# Nanobody variants against peptide-methionine (R)-S-oxide reductase

The target was peptide-methionine (R)-S-oxide reductase, an enzyme that repairs oxidized methionine in proteins. The site consisted mostly of loops, with some strand residues, and mixed aromatic, charged and proline-rich surfaces. All structures and outcomes here were computed rather than measured, with each change in binding reflecting how a structure prediction model rated the variant's interface.

Target sequence: MSSPPTSSSPPTSSSLTSSAAADAVQTRSDAEWREILTPDQYRVLREHGTERAGTSCLNAEKRPGVFHCAGCDAPLFVTGTKFESGTGWPSFFDPLDDAVETTVDRSHWMTRTEVHCAHCKGHLGHVFDDGPPPTGLRYCMNGLSLRFEPEA

Starting nanobody: EVQLVESGGGLVQPGGSLRLSCAASGFTSFDDFNYWVRQAPGKGLEWVATISDNGGRIYYVDSVKGRFTISRDNAKKSLYLQMNSLRAEDTAVYYCARYSLQPGSDNGQGAGSLYRGQGTLVTVSS

This is the structural model for those sequences.
């Protein structure tokens, strides 16, 4: 009889803290999200809405800093990866490590790559392969899904 | 109306240095003027370096890290590339560039999405 360990490295106590915080955010109800988010933020983050082009003040934001998820405050992008795309939406060529996840979006007779916050799963926007170096990617984000924190 | 003019190229021995300059004129703003790219003989366009509009974020292709330094002077609407420890494989026409998105562009990597000047030739040869 052999008893191979199936997960020989059990998680430490510190990983339980991280998992509990992620579980709490992912279990928020629609009602809880509506209390936290403005109606416009909720429509974007939770209902996959897209803000009108040119309406976000973050289009012109160039100060060094971090763009956080407006729902769960996870850091998503830094100013150093932001660029002017001419589209009227905040655009980035690279997210912070592990900050976002993607899903294939086949709505409206189109195939696009949807981008959402890895922590709370809130919808952020779409990523395209027409962006600048070094990645060639354009993360086209709703400003309503982001909160900017300038560097101190 | 708008112009991008690269200068400072020339013939240099391996291990030598050159400083490239790029002057922009006719633009209302120097924003998005962020890139050096190069094209070696018979090859496609290669991205070399990026500097953000305020100079706060800088990126290099791995083959030039530690040897090249990108900088900008926003008052002069100018972009610079200091090239040290030059190697034969650095031989190319060097361009400064401004990214723009065009409808139907594949992915923006390479020549199709970067507006560039005439370029300045760098030859590294003994």
């Amino acid at each position: 009889m052999s008893s191979p360990p199936t997960s020989s490295s059990p998680p430490t106590s510190s990983s339980l803290t991280s998992s509990a915080a992620a579980d709490a955010v992912q279990t928020r109800s629609d009602a809880e999200w509506r209390e936290i988010l403005t109606p416009d933020q909720y429509r974007v983050l939770r209902e996959h809405g897209t803000e009108r082009a040119g309406t976000s003040c973050l289009n012109a934001e160039k100060r060094p800093g971090v763009f956080h998820c407006a729902g769960c405050d996870a850091p998503l992008f830094v100013t150093g990866t932001k660029f002017e795309s001419g589209t009227g939406w905040p655009s980035f060529f690279d997210p912070l490590d592990d900050a976002v996840e993607t899903t294939v979006d086949r709505s409206h007779w189109m195939t696009r790559t949807e981008v959402h916050c890895a922590h709370c799963k809130g919808h952020l926007g779409h990523v395209f392969d027409d962006g600048p170096p070094p990645t060639g990617l354009r993360y086209c984000m709703n400003g309503l899904s982001l909160r900017f924190e300038p560097e101190a | 109306e708008v112009q991008l003019v690269e200068s400072g190229g020339g013939l240099v021995q391996p291990g030598g240095s050159l400083r490239l300059s790029c002057a922009a004129s006719g633009f209302t703003s120097f924003d998005d003027f962020n890139y050096w790219v190069r094209q070696a003989p018979g090859k496609g366009l290669e991205w070399v370096a990026t500097i953000s509009d305020n100079g706060g974020r800088i990126y290099y292709v791995d083959s030039v890290k530690g040897r090249f330094t990108i900088s900008r002077d926003n008052a002069k609407k100018s972009l610079y590339l200091q090239m040290n420890s030059l190697r034969a494989e650095d031989t190319a026409v060097y361009y400064c560039a401004r990214y723009s998105l065009q409808p139907g562009s594949d992915n923006g990597q390479g020549a199709g999405s970067l507006y560039r000047g005439q370029g300045t030739l760098v030859t590294v040869s003994s």

Residues are numbered sequentially along each chain, not by an antibody scheme. In the starting complex, binder Tyr35, Trp47 and Leu114 lay along the target's proline stretch, Pro132 to Pro134, and CDR3 residues Tyr99 and Leu101 met the surface around target Asp130. Binder Asp31 formed a salt bridge with target Lys62, while binder Asp32, Arg57 and Tyr59 touched target Glu84, Gly80 and Phe93, respectively. Each variant was made from, and compared with, the best design up to that point, called the reference.

1. Y99L, in CDR3, was predicted to bind far worse than the starting design. Binder Tyr99 had rested against target Phe83, Gly131 and Pro132 and hydrogen-bonded to the backbone of Asp130. With leucine, the model could not place the nanobody reliably. Leucine is hydrophobic but shorter and branched, so it probably could not replace a flat ring against this surface. The substitution was dropped.

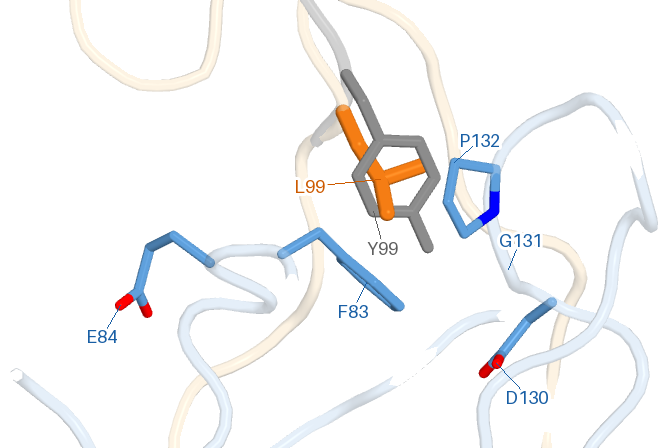
Y99L with target Phe83, Glu84, Asp130, Gly131 and Pro132, showing the old side chain in gray, the new one in orange and target residues in blue. Dashes in these pictures mark polar contacts in a single prediction; the discussion ignores those that don't recur across predictions.

2. The predicted effect of D32Y, in CDR1, was negative. Binder Asp32 had lain against target Glu84, and the variant gave no dependable pose. A bulky ring may have been hard to accommodate in place of the small acid, but there were no new contacts to confirm this. The starting design remained the reference.

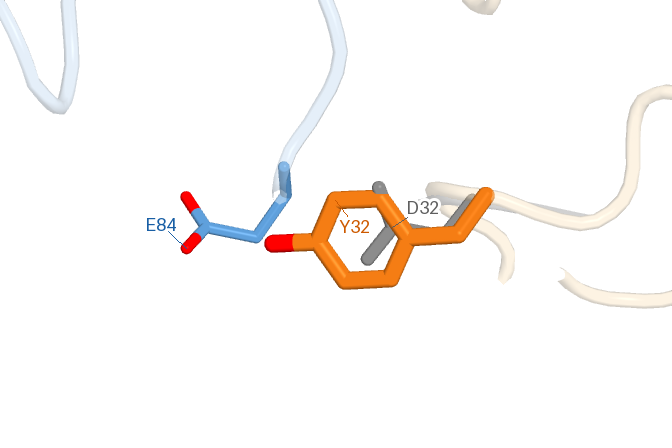
D32Y beside target Glu84.

3. Q109N, in CDR3, was predicted to be tolerated, with essentially no change in binding. Neither glutamine nor the shorter asparagine held a steady contact with the target in this background, which may explain why the length of the amide mattered little. The contact between binder Asp32 and target Glu84 disappeared at no evident cost. Gln109 was retained.

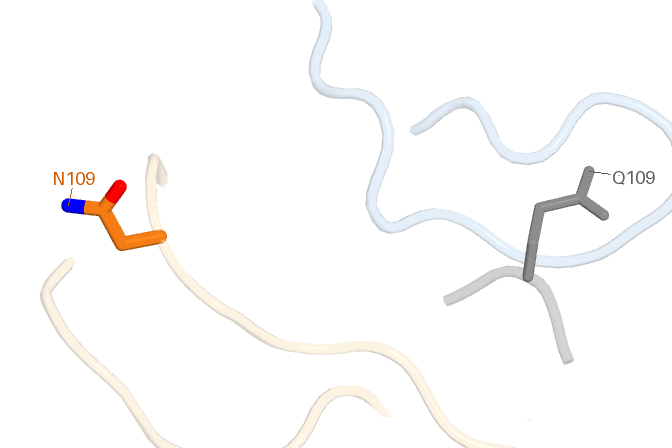
Q109N, with the old binder overlaid on the new pose and no target residue near enough to draw.

4. With L101T, in CDR3, the modelled interaction got weaker. Binder Leu101 had leaned on target Asp130 and Arg138, whereas the threonine variant could not be positioned with confidence. Even charged residues have carbon segments that a leucine can cover, and the shorter, more polar threonine probably did this less well. The reference kept Leu101.

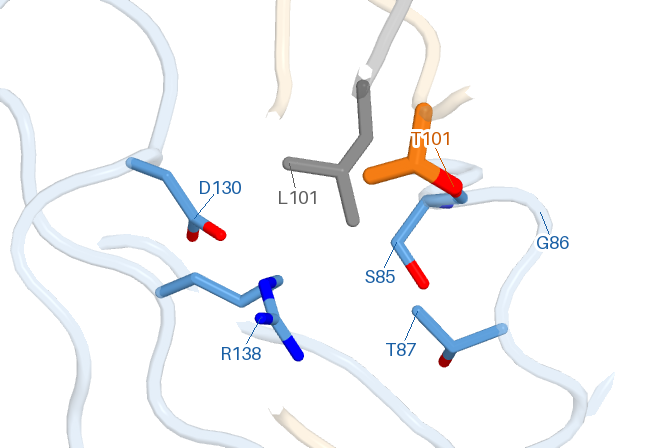
L101T with target Ser85, Gly86, Thr87, Asp130 and Arg138.

5. Y99F was predicted to bind far better. Binder Phe99 kept the ring contacts with target Phe83, Gly131 and Pro132 but gave up the hydrogen bond to the Asp130 backbone. The pose shifted and more of CDR3 engaged: binder Pro103 met target Thr87, and binder Asn107 lay against target Trp89 while its backbone hydrogen-bonded to Arg112. Binder Asp32 left target Glu84. Taken with Y99L, this suggested that the ring was the useful part of tyrosine, and that its hydroxyl had favored a less productive pose. This variant became the reference.

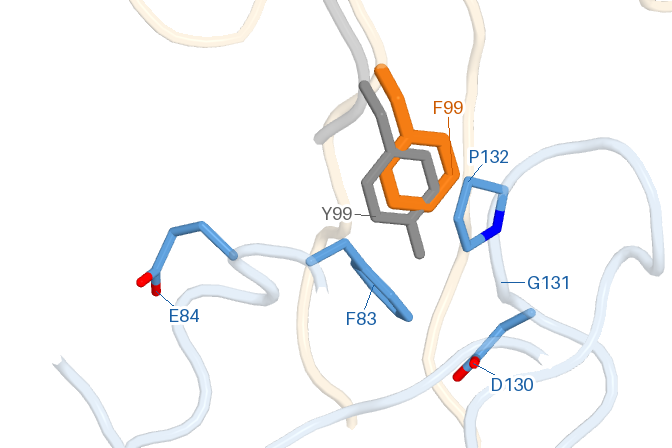
Y99F with target Phe83, Glu84, Asp130, Gly131 and Pro132.

6. Q109S made the nanobody less likely to bind, by the model. In the shifted pose, binder Gln109 lay against target Phe128 and Asp130 and hydrogen-bonded to Asp129. Serine only grazed Asp130, and the contacts recently gained by binder Pro103 and Asn107 were lost. It was probably too short to support this part of CDR3, and it was not kept. Shortening had been tolerated in Q109N, but that was in a pose where the position was not engaged.

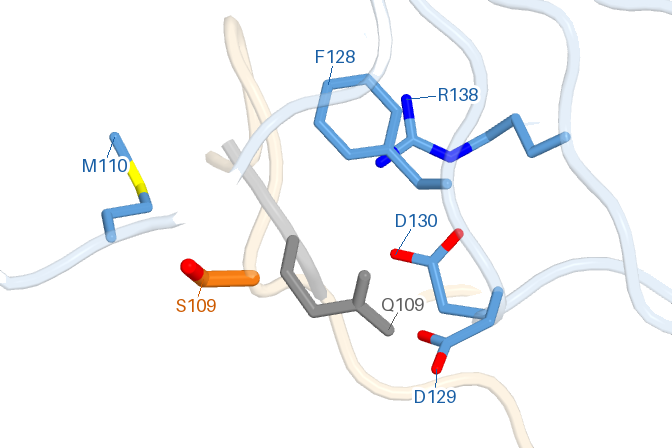
Q109S with target Met110, Phe128, Asp129, Asp130 and Arg138.

7. D53S, in CDR2, was predicted to be damaging. Binder Asp53 had formed a salt bridge with target Lys62, and the neutral serine found no lasting partner. The pose moved, and binder Pro103 and Asn107 came away from the target. The charge pair may therefore have helped to orient the whole nanobody, with consequences as far away as CDR3. The reference was unchanged.

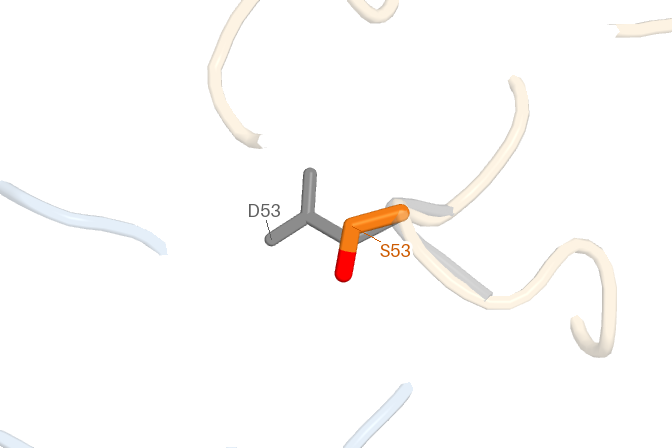
D53S, with the old binder superposed on the new pose and no target residue within drawing range.

8. Together, N54S in CDR2 and A111T in CDR3 had a positive predicted effect. Binder position 54 made no consistent target contact as either asparagine or serine, and position 111 only brushed target Asp130 before and after. The contacts did not explain the gain, and neither substitution was tested alone, so neither could be given the credit. Both were carried into the new reference.

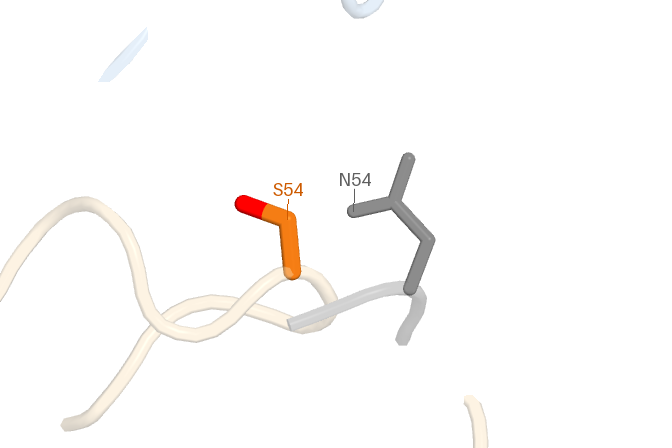
N54S, with no target residue close enough to be shown.

9. The variant combining Y59S in CDR2 with N107I in CDR3 was predicted to bind worse. Binder Tyr59 had rested on target Phe93, a contact that serine did not maintain. Binder Ile107 kept the backbone hydrogen bond to target Arg112 but exchanged Trp89 for packing against target His108, Met110 and Arg112. Binder Pro103 also lost target Thr87. Removing the aromatic contact may have outweighed anything isoleucine added, although the effects could not be separated. Neither substitution was kept.

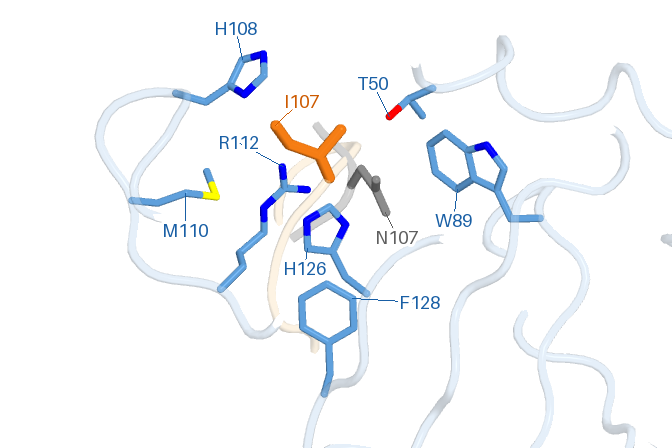
N107I with target Thr50, Trp89, His108, Met110, Arg112, His126 and Phe128.

10. The modelled interaction got much weaker with Q109L. Binder Gln109 had touched target Phe128 and Asp130 and hydrogen-bonded to Asp129, while leucine made no stable contact. Binder Asp53 lost its salt bridge, and binder Pro103 and Asn107 lost their packing. Leucine is similar in bulk to glutamine but its side chain cannot hydrogen-bond, so it probably suited this acidic patch poorly. Alongside Q109S, this pointed to a need for both reach and polarity in this pose. Gln109 stayed.

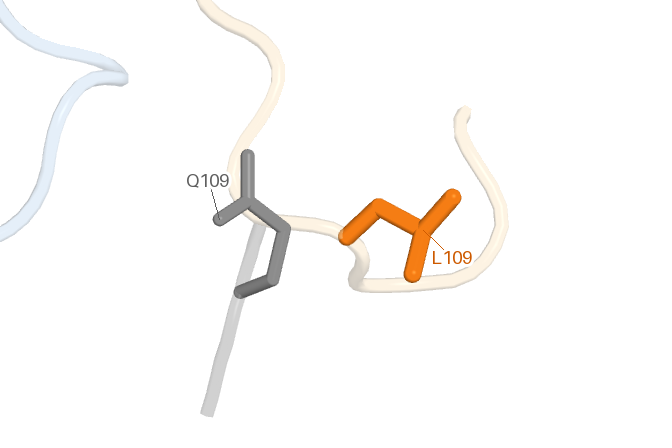
Q109L, with the old binder laid over the new pose and no target residue near enough to include.

11. Pairing L101T with P103L, both in CDR3, was predicted to be damaging. Binder Leu101 had contacted target Ser85, Asp130 and Arg138, of which threonine kept only Ser85. Binder Leu103 still touched target Thr87, as proline had. Further along the loop, binder Asn107 lost target Trp89 and Arg112, and binder Gln109 stopped packing against target Asp130. Because L101T had been unfavorable alone in the earlier background, it plausibly contributed here, leaving the role of P103L unresolved. Both were dropped.

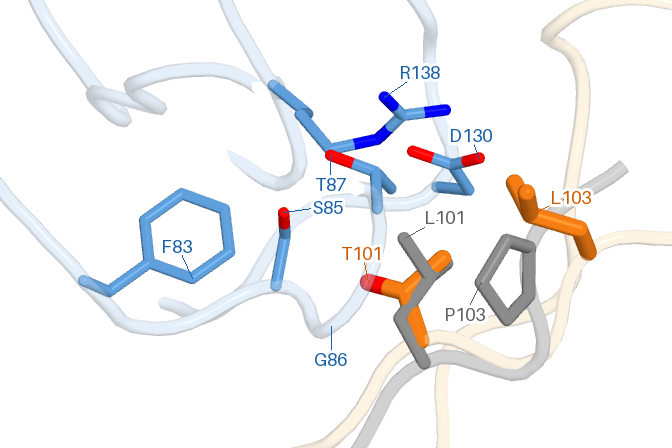
L101T and P103L with target Phe83, Ser85, Gly86, Thr87, Asp130 and Arg138.

12. By the model, the CDR3 variant G108W was less likely to bind. The backbone of binder Gly108 had hydrogen-bonded to target Arg138, whereas tryptophan lay against target Pro133. The binder's Asp53 salt bridge and the packing of its Pro103 and Asn107 were lost as well. Making room for the large ring probably rearranged the loop, costing more than the new contact returned. The reference kept glycine.

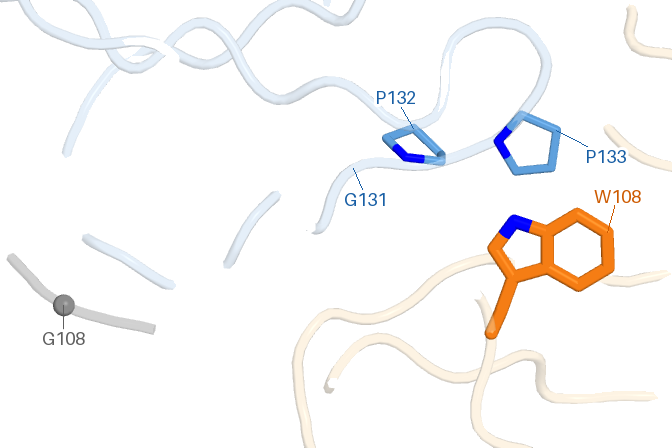
G108W with target Gly131, Pro132 and Pro133, the old binder overlaid on the new pose.

13. G110V, also in CDR3, had a strongly negative predicted effect. Binder Gly110 had made a backbone hydrogen bond to target Asp130, but valine only skimmed Asp129 and Asp130. The binder again lost the Asp53 salt bridge and the Pro103 and Asn107 packing. Glycine permits close approaches and backbone angles that a beta-branched residue resists, and the loop may have depended on that freedom. The substitution was discarded.

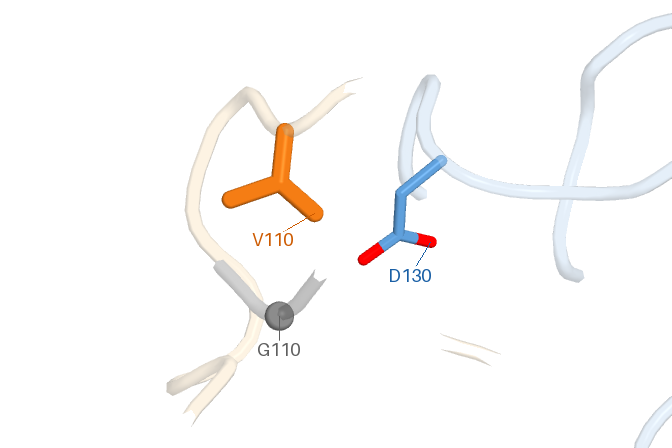
G110V beside target Asp130, with the old binder superposed on the new pose.

14. T50Y, in CDR2, was predicted to be advantageous. Binder Thr50 had made only glancing contact with target Pro133 and Pro134. Tyrosine reached target Phe93 and hydrogen-bonded to the backbone of Gly80. Binder Tyr35 also gained a hydrogen bond to the backbone of target Pro133, although binder Gln109 lost contact with target Phe128. The longer side chain appeared to fill underused space, offering a ring to an aromatic neighbor and a hydroxyl to exposed backbone. This variant became the reference.

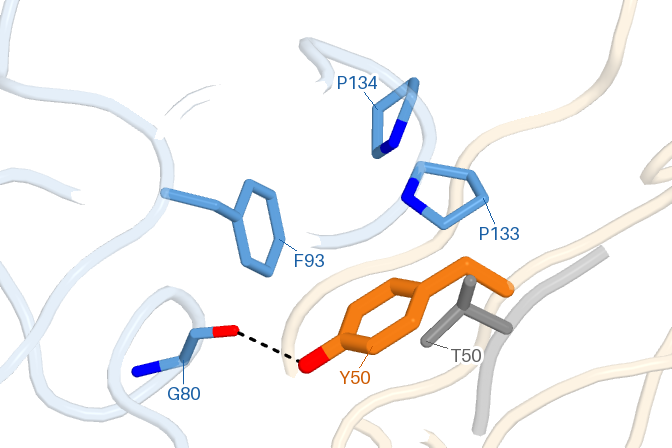
T50Y with target Gly80, Phe93, Pro133 and Pro134.

15. G110I was predicted to bind far worse. Isoleucine touched target Thr87 and Arg138, but the backbone hydrogen bond from binder Gly110 to target Asp130 was gone. The binder also lost the Asp31 salt bridge to target Lys62, the Pro103 contact with target Thr87 and the Gly108 backbone bond to target Arg138. As with valine, a branched side chain probably disturbed the loop's backbone, and new packing did not compensate. Gly110 was retained.

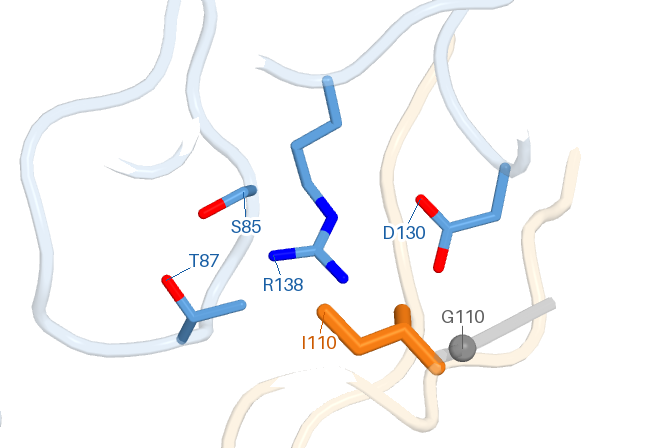
G110I with target Ser85, Thr87, Asp130 and Arg138.

The best design overall was variant 14, which carried T50Y, N54S, Y99F and A111T. It was predicted to bind far better than the starting nanobody, and its interface was modelled with confidence.

Final nanobody: EVQLVESGGGLVQPGGSLRLSCAASGFTSFDDFNYWVRQAPGKGLEWVAYISDSGGRIYYVDSVKGRFTISRDNAKKSLYLQMNSLRAEDTAVYYCARFSLQPGSDNGQGTGSLYRGQGTLVTVSS

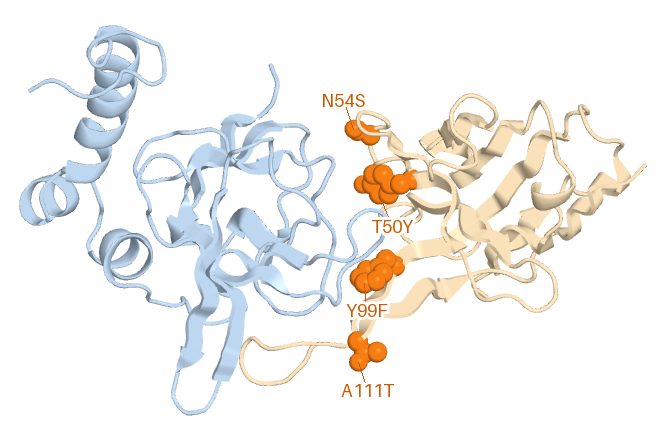
The whole final complex, with the target in pale blue, the binder in pale orange and the side chains that differ from the start as orange spheres.

Against this target, the predictions favored aromatic side chains matched to their surroundings. Binder position 99 did best with phenylalanine, a ring without a hydroxyl, against target Phe83, Gly131 and Pro132. Position 50 benefited from tyrosine, which reached both target Phe93 and the Gly80 backbone. Binder Tyr35, Trp47 and Tyr59 covered the target's proline stretch. Acidic residues suited target Lys62, which paired with binder Asp31 and Asp32 in the final complex and with Asp53 in earlier references.

In the rest of CDR3, the predictions favored leucine at 101 over target Asp130 and Arg138, a long polar glutamine at 109 beside target Asp129, and glycines at 108 and 110 for backbone hydrogen bonding. The contacts of binder Pro103 and Asn107 with target Thr87 and Trp89 generally accompanied the better predicted binders. The changes to avoid, by the model, were removing the ring at 99 or the acids at 32 and 53, shortening Leu101, making an engaged Gln109 small or hydrophobic, and putting bulky side chains at 108 or 110, even where they offered new contacts.